# Fitting a minibinder to the strand edge and helix of archaeal uS10

This site on the archaeal small ribosomal subunit protein uS10 posed a mixed chemical problem: an exposed strand offered backbone hydrogen bonds, while the nonpolar surface beside it was bordered by both acidic and basic side chains.

Target: MKISLSGTDVKKVDNVCTEIRQLAGRTGVEMKGPIPLLTKRLIVPIRKAPNGAGTATWDRWEMRVHRRLIYIDADERTIRQVMRIQLPDGINIEVKLQS

Starting binder: DDDDDLVFDVPFLDDNGNPTVVTFRRDGDGSYTIRIFNGPDPDDDLLDLSFRRLRRFYRRLERRRATNKADRLFLAVLRLLLDFFRR

Binding was never measured; all structures and outcomes here came from a predictive model.

The binder's third strand paired with target Ile93, Val95 and Leu97, and its second helix lay across target Ile79 and Met83. A script chose the mutations, and each design was compared with the parent, meaning the best design so far. Only improvements were carried forward. Residues belong to the binder unless labelled as the target's.

## The helix face and the paired strand

Design 1, p.Leu73Phe + p.Val77Ile, changed a leucine touching target Asp75, Glu76, Ile79 and Leu97, and a valine touching target Ile79 and Met83. The modelled interface deteriorated sharply. Phe73 traded target Glu76 for target Ala74, whose backbone lost its hydrogen bond to Lys69. Two larger side chains may have crowded the helix.

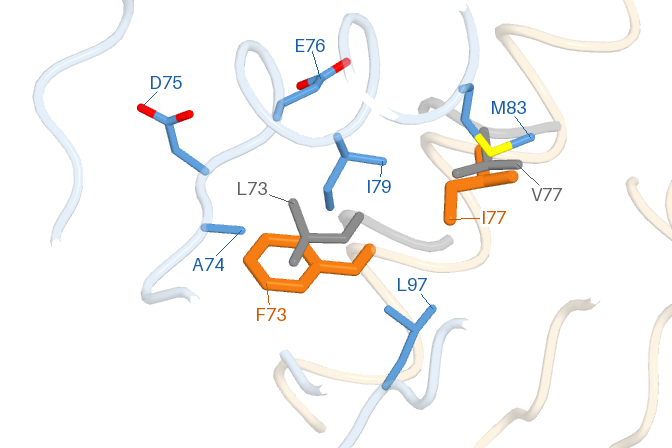
Mutations p.Leu73Phe + p.Val77Ile near target Ala74, Ile79, Met83 and Leu97, with old side chains gray, new ones orange and target residues blue. Here and below, any dashes link polar atoms that lie close in one sampled model; the discussion ignores those that don't recur across predictions.

In design 2, p.Tyr32Phe + p.Val77Ala altered the same valine and a tyrosine paired with target Leu97. The combination was predicted to be neutral. Phe32 kept the pairing, suggesting that the hydroxyl was dispensable, while Ala77 reached only target Met83.

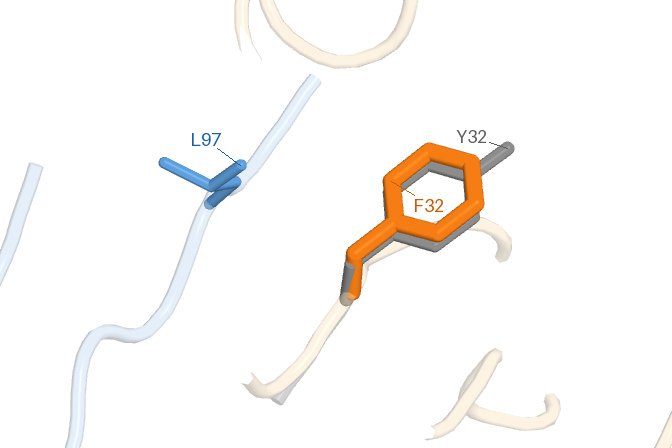
Mutation p.Tyr32Phe beside target Leu97.

Design 3 carried p.Asn38Arg + p.Arg87Gln. Asn38 had hydrogen bonded to target Asp89 and the backbone of target Pro88, whereas Arg87 had no lasting contact. This was a better predicted binder and became the parent. Arg38 bonded to the backbone of target Leu87 and rested against target Asp89. Its reach and positive charge plausibly suited that acidic loop, although the contact-free Gln87 may also have contributed.

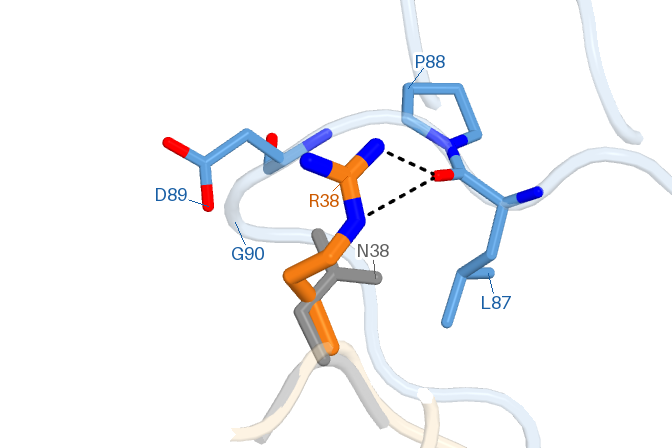
Mutation p.Asn38Arg at target Leu87, Pro88, Asp89 and Gly90.

## The charged borders

Design 4 introduced p.Ala76Ile + p.Leu80Glu, where alanine had touched target Glu76 and leucine had met target Arg80, Met83 and Arg84. The calculation favored the pair, and both were kept. Ile76 extended to target Ile79 and Arg80, while Glu80 formed salt bridges with both target arginines and still touched the methionine. Added nonpolar contact and complementary charge were both plausible causes.

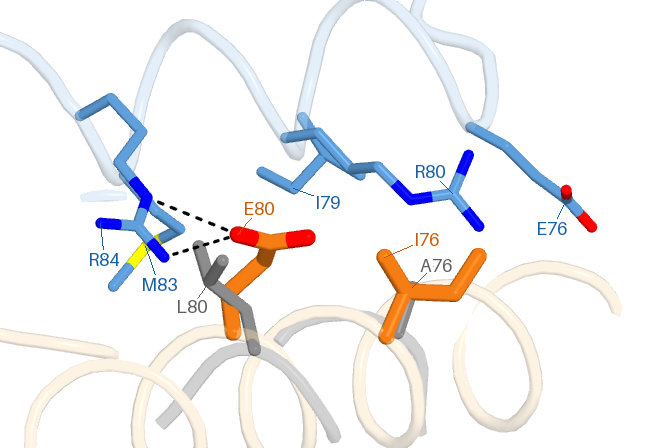
Mutations p.Ala76Ile + p.Leu80Glu facing target Glu76, Ile79, Arg80, Met83 and Arg84.

For design 5, p.Tyr32Phe + p.Thr33Glu + p.Phe84Asp replaced residues contacting target Leu97, Glu94 and Arg84, respectively. They were predicted to impair binding severely. Asp84 gained a salt bridge to target Arg84, but Glu33 sat close to target Glu94. Repulsion between those glutamates, or losing the ring at 84, may have outweighed the bridge.

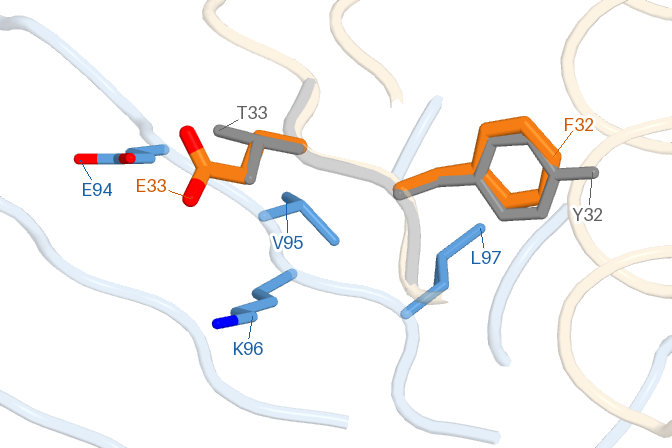
Mutations p.Tyr32Phe + p.Thr33Glu along target Glu94, Val95, Lys96 and Leu97.

## The target loop and adjoining strand

Design 6, p.Arg38Trp + p.Phe84Trp, exchanged the arginine at target Leu87 and Asp89 and the ring against target Arg84. It was a much poorer predicted binder. Trp38 bonded to the backbone of target Leu87 and Pro88, but Trp84 made no persistent contact. The extra loop contacts apparently could not offset the loss of the charge at 38 or the contact at 84.

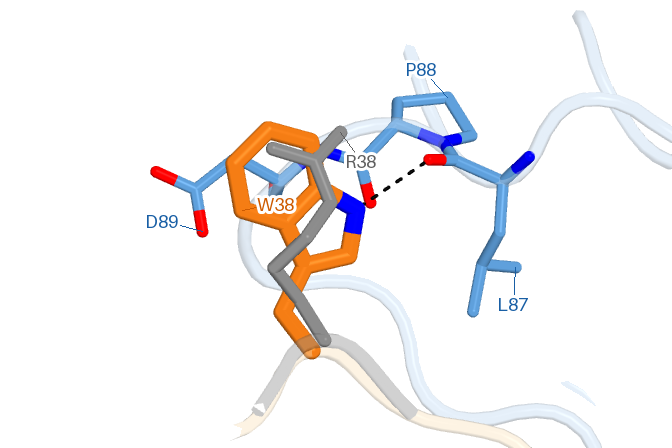
Mutation p.Arg38Trp at target Leu87, Pro88 and Asp89.

Design 7 combined p.Phe37His + p.Gly39Ile. Phe37 had only grazed target Leu87, Ile91 and Asn92, and Gly39 had no regular partner. The modelled interface deteriorated. His37 contacted target Asn92 and Ile39 stayed unengaged, so the contacts offered no clear explanation.

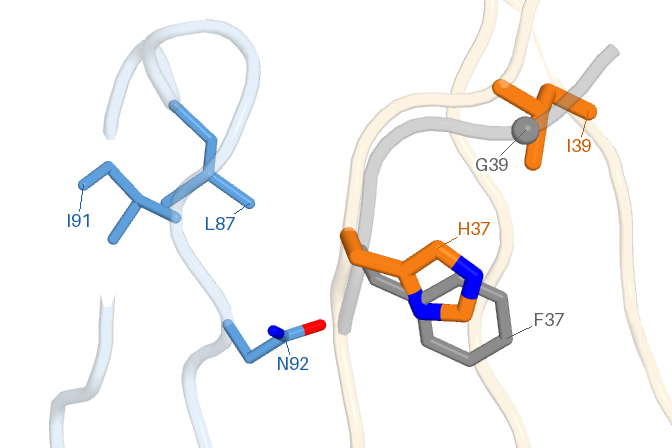
Mutations p.Phe37His + p.Gly39Ile near target Leu87, Ile91 and Asn92.

In design 8, p.Ile34Asn + p.Ala70Val changed an isoleucine that paired with target Val95 and leaned on target Leu97, plus an alanine beside target Ser99. The calculation strongly disfavored it. No reliable bound arrangement emerged. Burying a polar amide at 34 could have been costly, as could a branched side chain at 70.

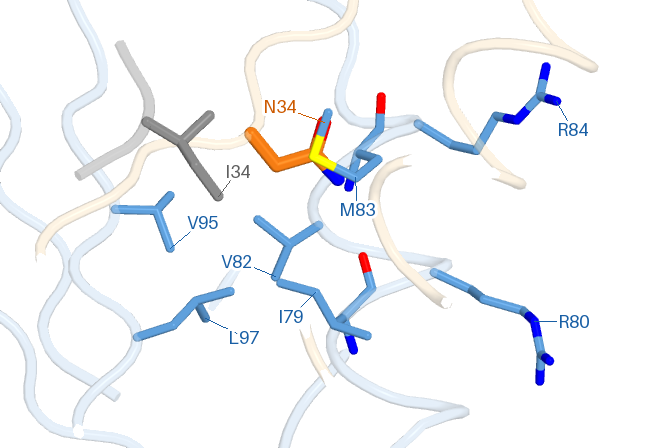
Mutation p.Ile34Asn overlaid on the parent's pose, near target Ile79, Met83, Val95 and Leu97.

Design 9 applied p.Arg38Leu + p.Phe84Met to the loop-binding arginine and the ring against target Arg84. This was predicted to be deleterious. Met84 touched target Met83 and Arg84, but Leu38 lacked the hydrogen bond to target Leu87, a possible source of the decline.

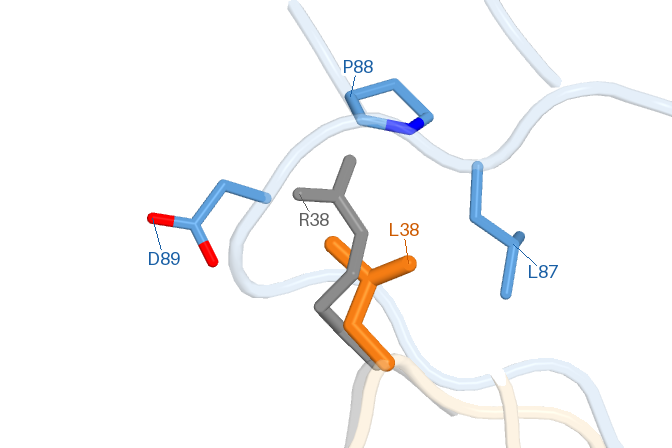
Mutation p.Arg38Leu beside target Leu87, Pro88 and Asp89.

Design 10, p.Asp14Asn + p.Arg38Asn + p.Phe84Leu, altered those two positions and an aspartate that brushed target Gln86. A poorer predicted binder resulted. Asn38 bonded to the backbone of target Gly90, Leu84 stayed against target Arg84, and Asn14 skimmed target Leu87. Arg38, Phe84 or both probably mattered, but their contributions were not separated.

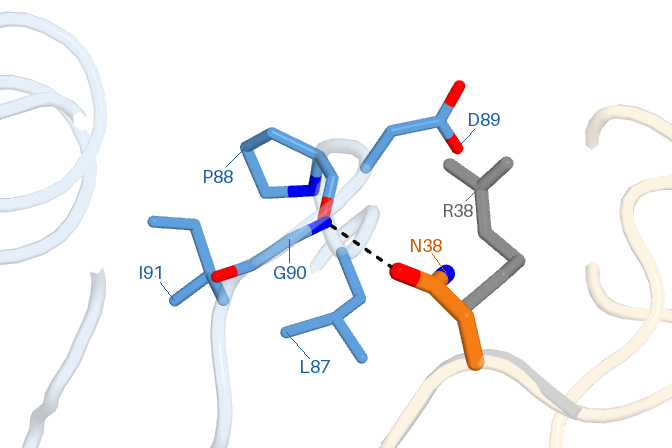
Mutation p.Arg38Asn at the target loop from Leu87 to Ile91.

## Around target Met83 and Lys96

Design 11 carried p.Ser31Asp + p.Leu81Ala. Ser31 had lightly touched target Lys96 through Ser99, and Leu81 had rested on target Met83. The modelled interface deteriorated greatly. Asp31 gained hydrogen bonds to target Ser99, yet neither Ala81 nor Glu80 held contact with target Met83. Uncovering the methionine may have cost more than bonds to an exposed chain end returned.

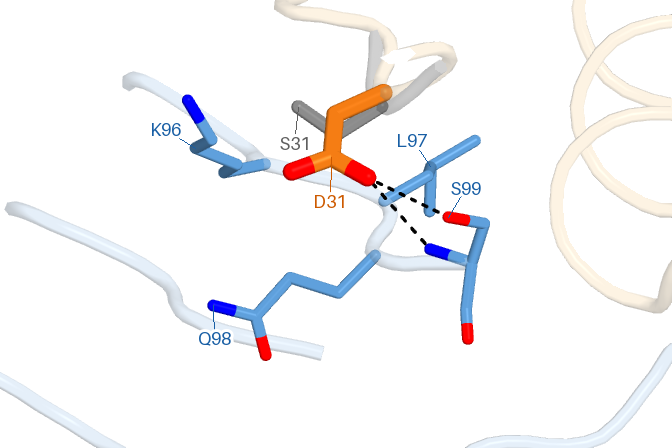
Mutation p.Ser31Asp beside target Lys96, Leu97, Gln98 and Ser99.

In design 12, p.Asp27His + p.Val77Ala replaced the salt-bridge partner of target Lys96 and the valine on target Ile79 and Met83. Predicted binding was essentially unchanged, and the parent stayed. The bridge disappeared, while Ala77 kept contact with target Met83, joined by Val22 and Ile34. As in design 2, neighbors seemed to compensate for the smaller side chain.

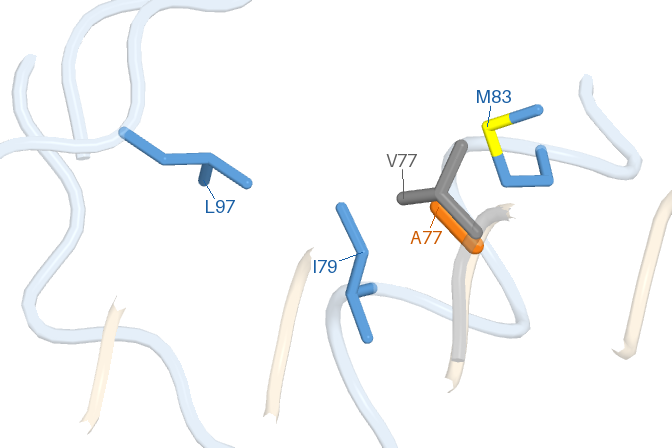
Mutation p.Val77Ala near target Ile79, Met83 and Leu97.

## The start of the second helix and the neighboring sheet

Design 13, p.Tyr32Phe + p.Leu73Ile, changed two residues touching target Leu97, with the leucine also meeting target Asp75 and Glu76. It was predicted to be strongly deleterious. Ile73 left those acids for target Ile79, and Phe74 lost target Leu97. Since design 2 had tolerated Phe32, Ile73 was the likelier cause.

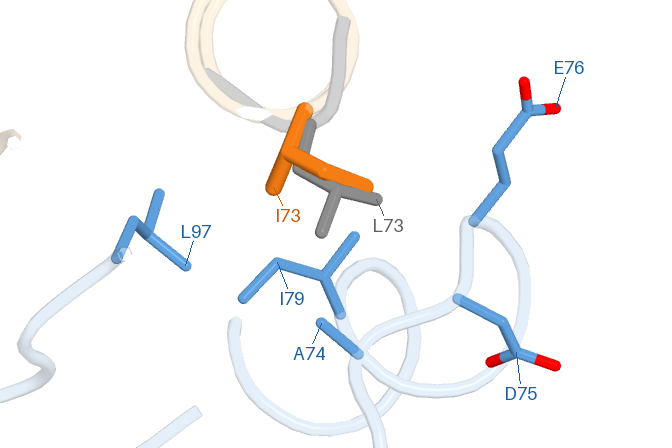
Mutation p.Leu73Ile among target Asp75, Glu76, Ile79 and Leu97.

Design 14 made p.Leu73Val + p.Phe84Asp, at the same leucine and the ring against target Arg84. The pair was heavily disfavored by the calculation. Val73 touched target Ile79 and Leu97, while Asp84 hardly reached target Arg84. Valine and isoleucine both branch next to the backbone, which may have suited this helical position poorly, though Asp84 had also featured in design 5.

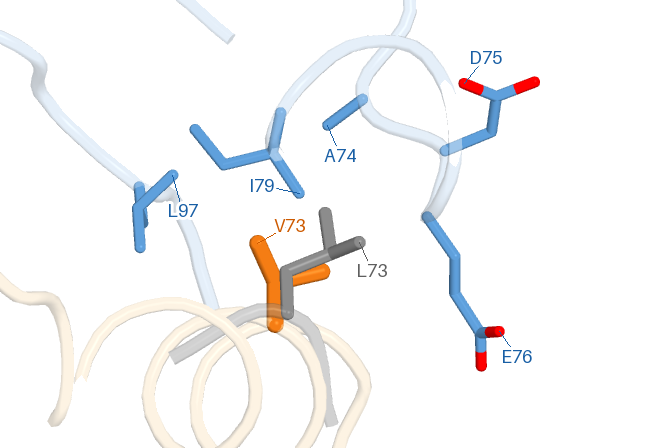
Mutation p.Leu73Val near target Asp75, Glu76, Ile79 and Leu97.

Design 15 combined p.Thr20Met + p.Thr33Ile + p.Leu73Asp. Thr20 had lacked a stable contact, Thr33 had touched target Glu94, and Leu73 had met target Asp75, Glu76 and Leu97. The modelled interface improved, and all three entered the parent. Met20 reached target Leu87, Ile33 spanned target Glu94 and Lys96, and Asp83 gained a salt bridge to target Arg84. Asp73 lay against target Ile79 and Leu97, an unlikely setting for a charge, so the gain may have come from the sheet.

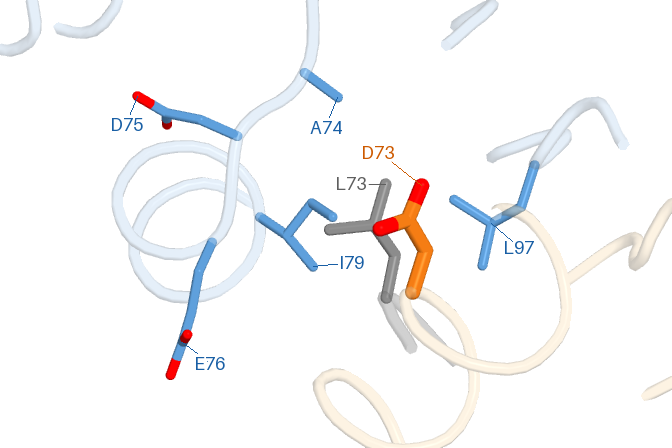
Mutation p.Leu73Asp among target Asp75, Glu76, Ile79 and Leu97.

Design 16 introduced p.Ile36Met + p.Phe57Leu + p.Ala70Asn. Ile36 had paired with target Ile93 and touched target Met83 and Leu87, Ala70 had met target Ser99, and Phe57 had been outside the interface. This was a far poorer predicted binder. The binder shifted, leaving none of the new residues in lasting contact with the target.

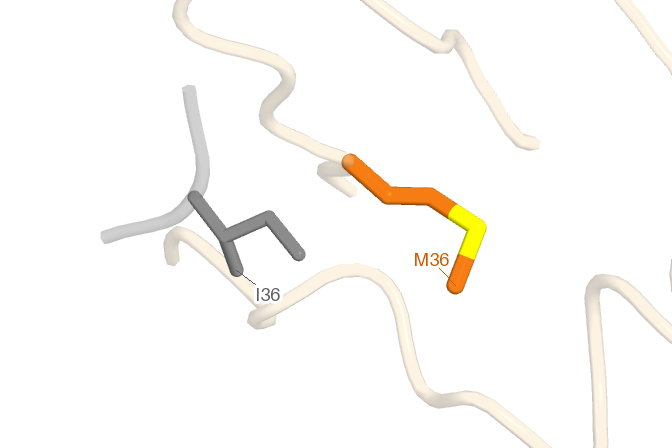
Mutation p.Ile36Met with the parent overlaid on the new pose and no target residue close enough to draw.

Design 17, p.Asp5Pro + p.Ile36Met + p.Ala70Asn, changed the same two contact residues and an aspartate with no target partner. It was predicted to impair binding. Met36 kept the strand pairing but lost target Leu87, and Asn70 bonded to the backbone of target Ser99 as Asp29 lost its bond to that residue. The shared mutations probably carried a cost, and Leu57 may have deepened it in design 16.

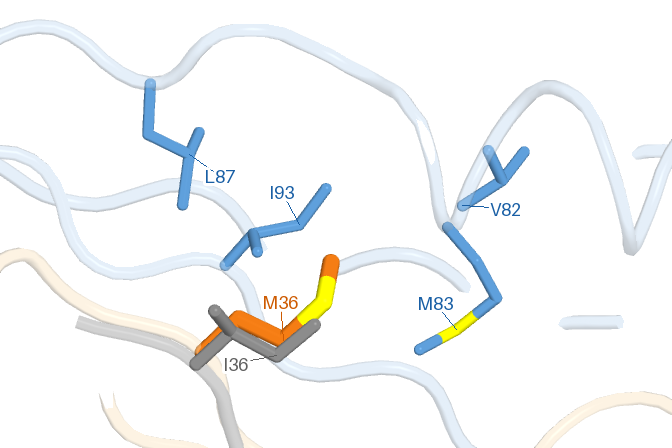
Mutation p.Ile36Met near target Val82, Met83, Leu87 and Ile93.

## The interface as a whole

Design 15 was the best overall, a far better predicted binder than the start, with a confidently modelled interface. It carried p.Thr20Met + p.Thr33Ile + p.Asn38Arg + p.Leu73Asp + p.Ala76Ile + p.Leu80Glu + p.Arg87Gln.

Final binder: DDDDDLVFDVPFLDDNGNPMVVTFRRDGDGSYIIRIFRGPDPDDDLLDLSFRRLRRFYRRLERRRATNKADRDFLIVLRELLDFFRQ

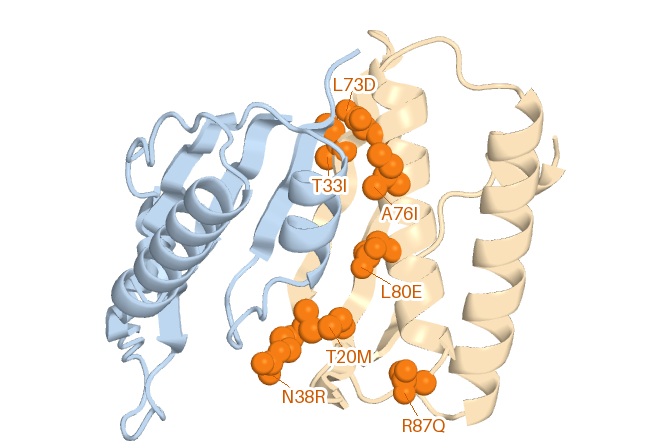
The final complex, with the target pale blue, the binder pale orange and side chains differing from the start as orange spheres.

The predictions favored backbone pairing through positions 32, 34 and 36, with isoleucine at 34 and 36. They also favored nonpolar cover for target Ile79, Met83, Leu87 and Leu97, supplied in part by Ile76, Leu81, Met20 and Phe74. Around that core, the preferred combination had Glu80 and Phe84 at the target's arginine patch, Arg38 at its loop, an uncharged residue at 33 and a small one at 70. Positions 27 and 77 tolerated histidine and alanine, respectively.

Because mutations always came in groups, individual preferences remained inferences. With that caveat, the predictions argued against an acid facing target Glu94, a polar residue at 34, trimming Leu81, replacing Phe84, and aromatic or beta-branched residues at 73. Extra hydrogen bonds or salt bridges at the rim generally did not rescue designs that gave up existing packing.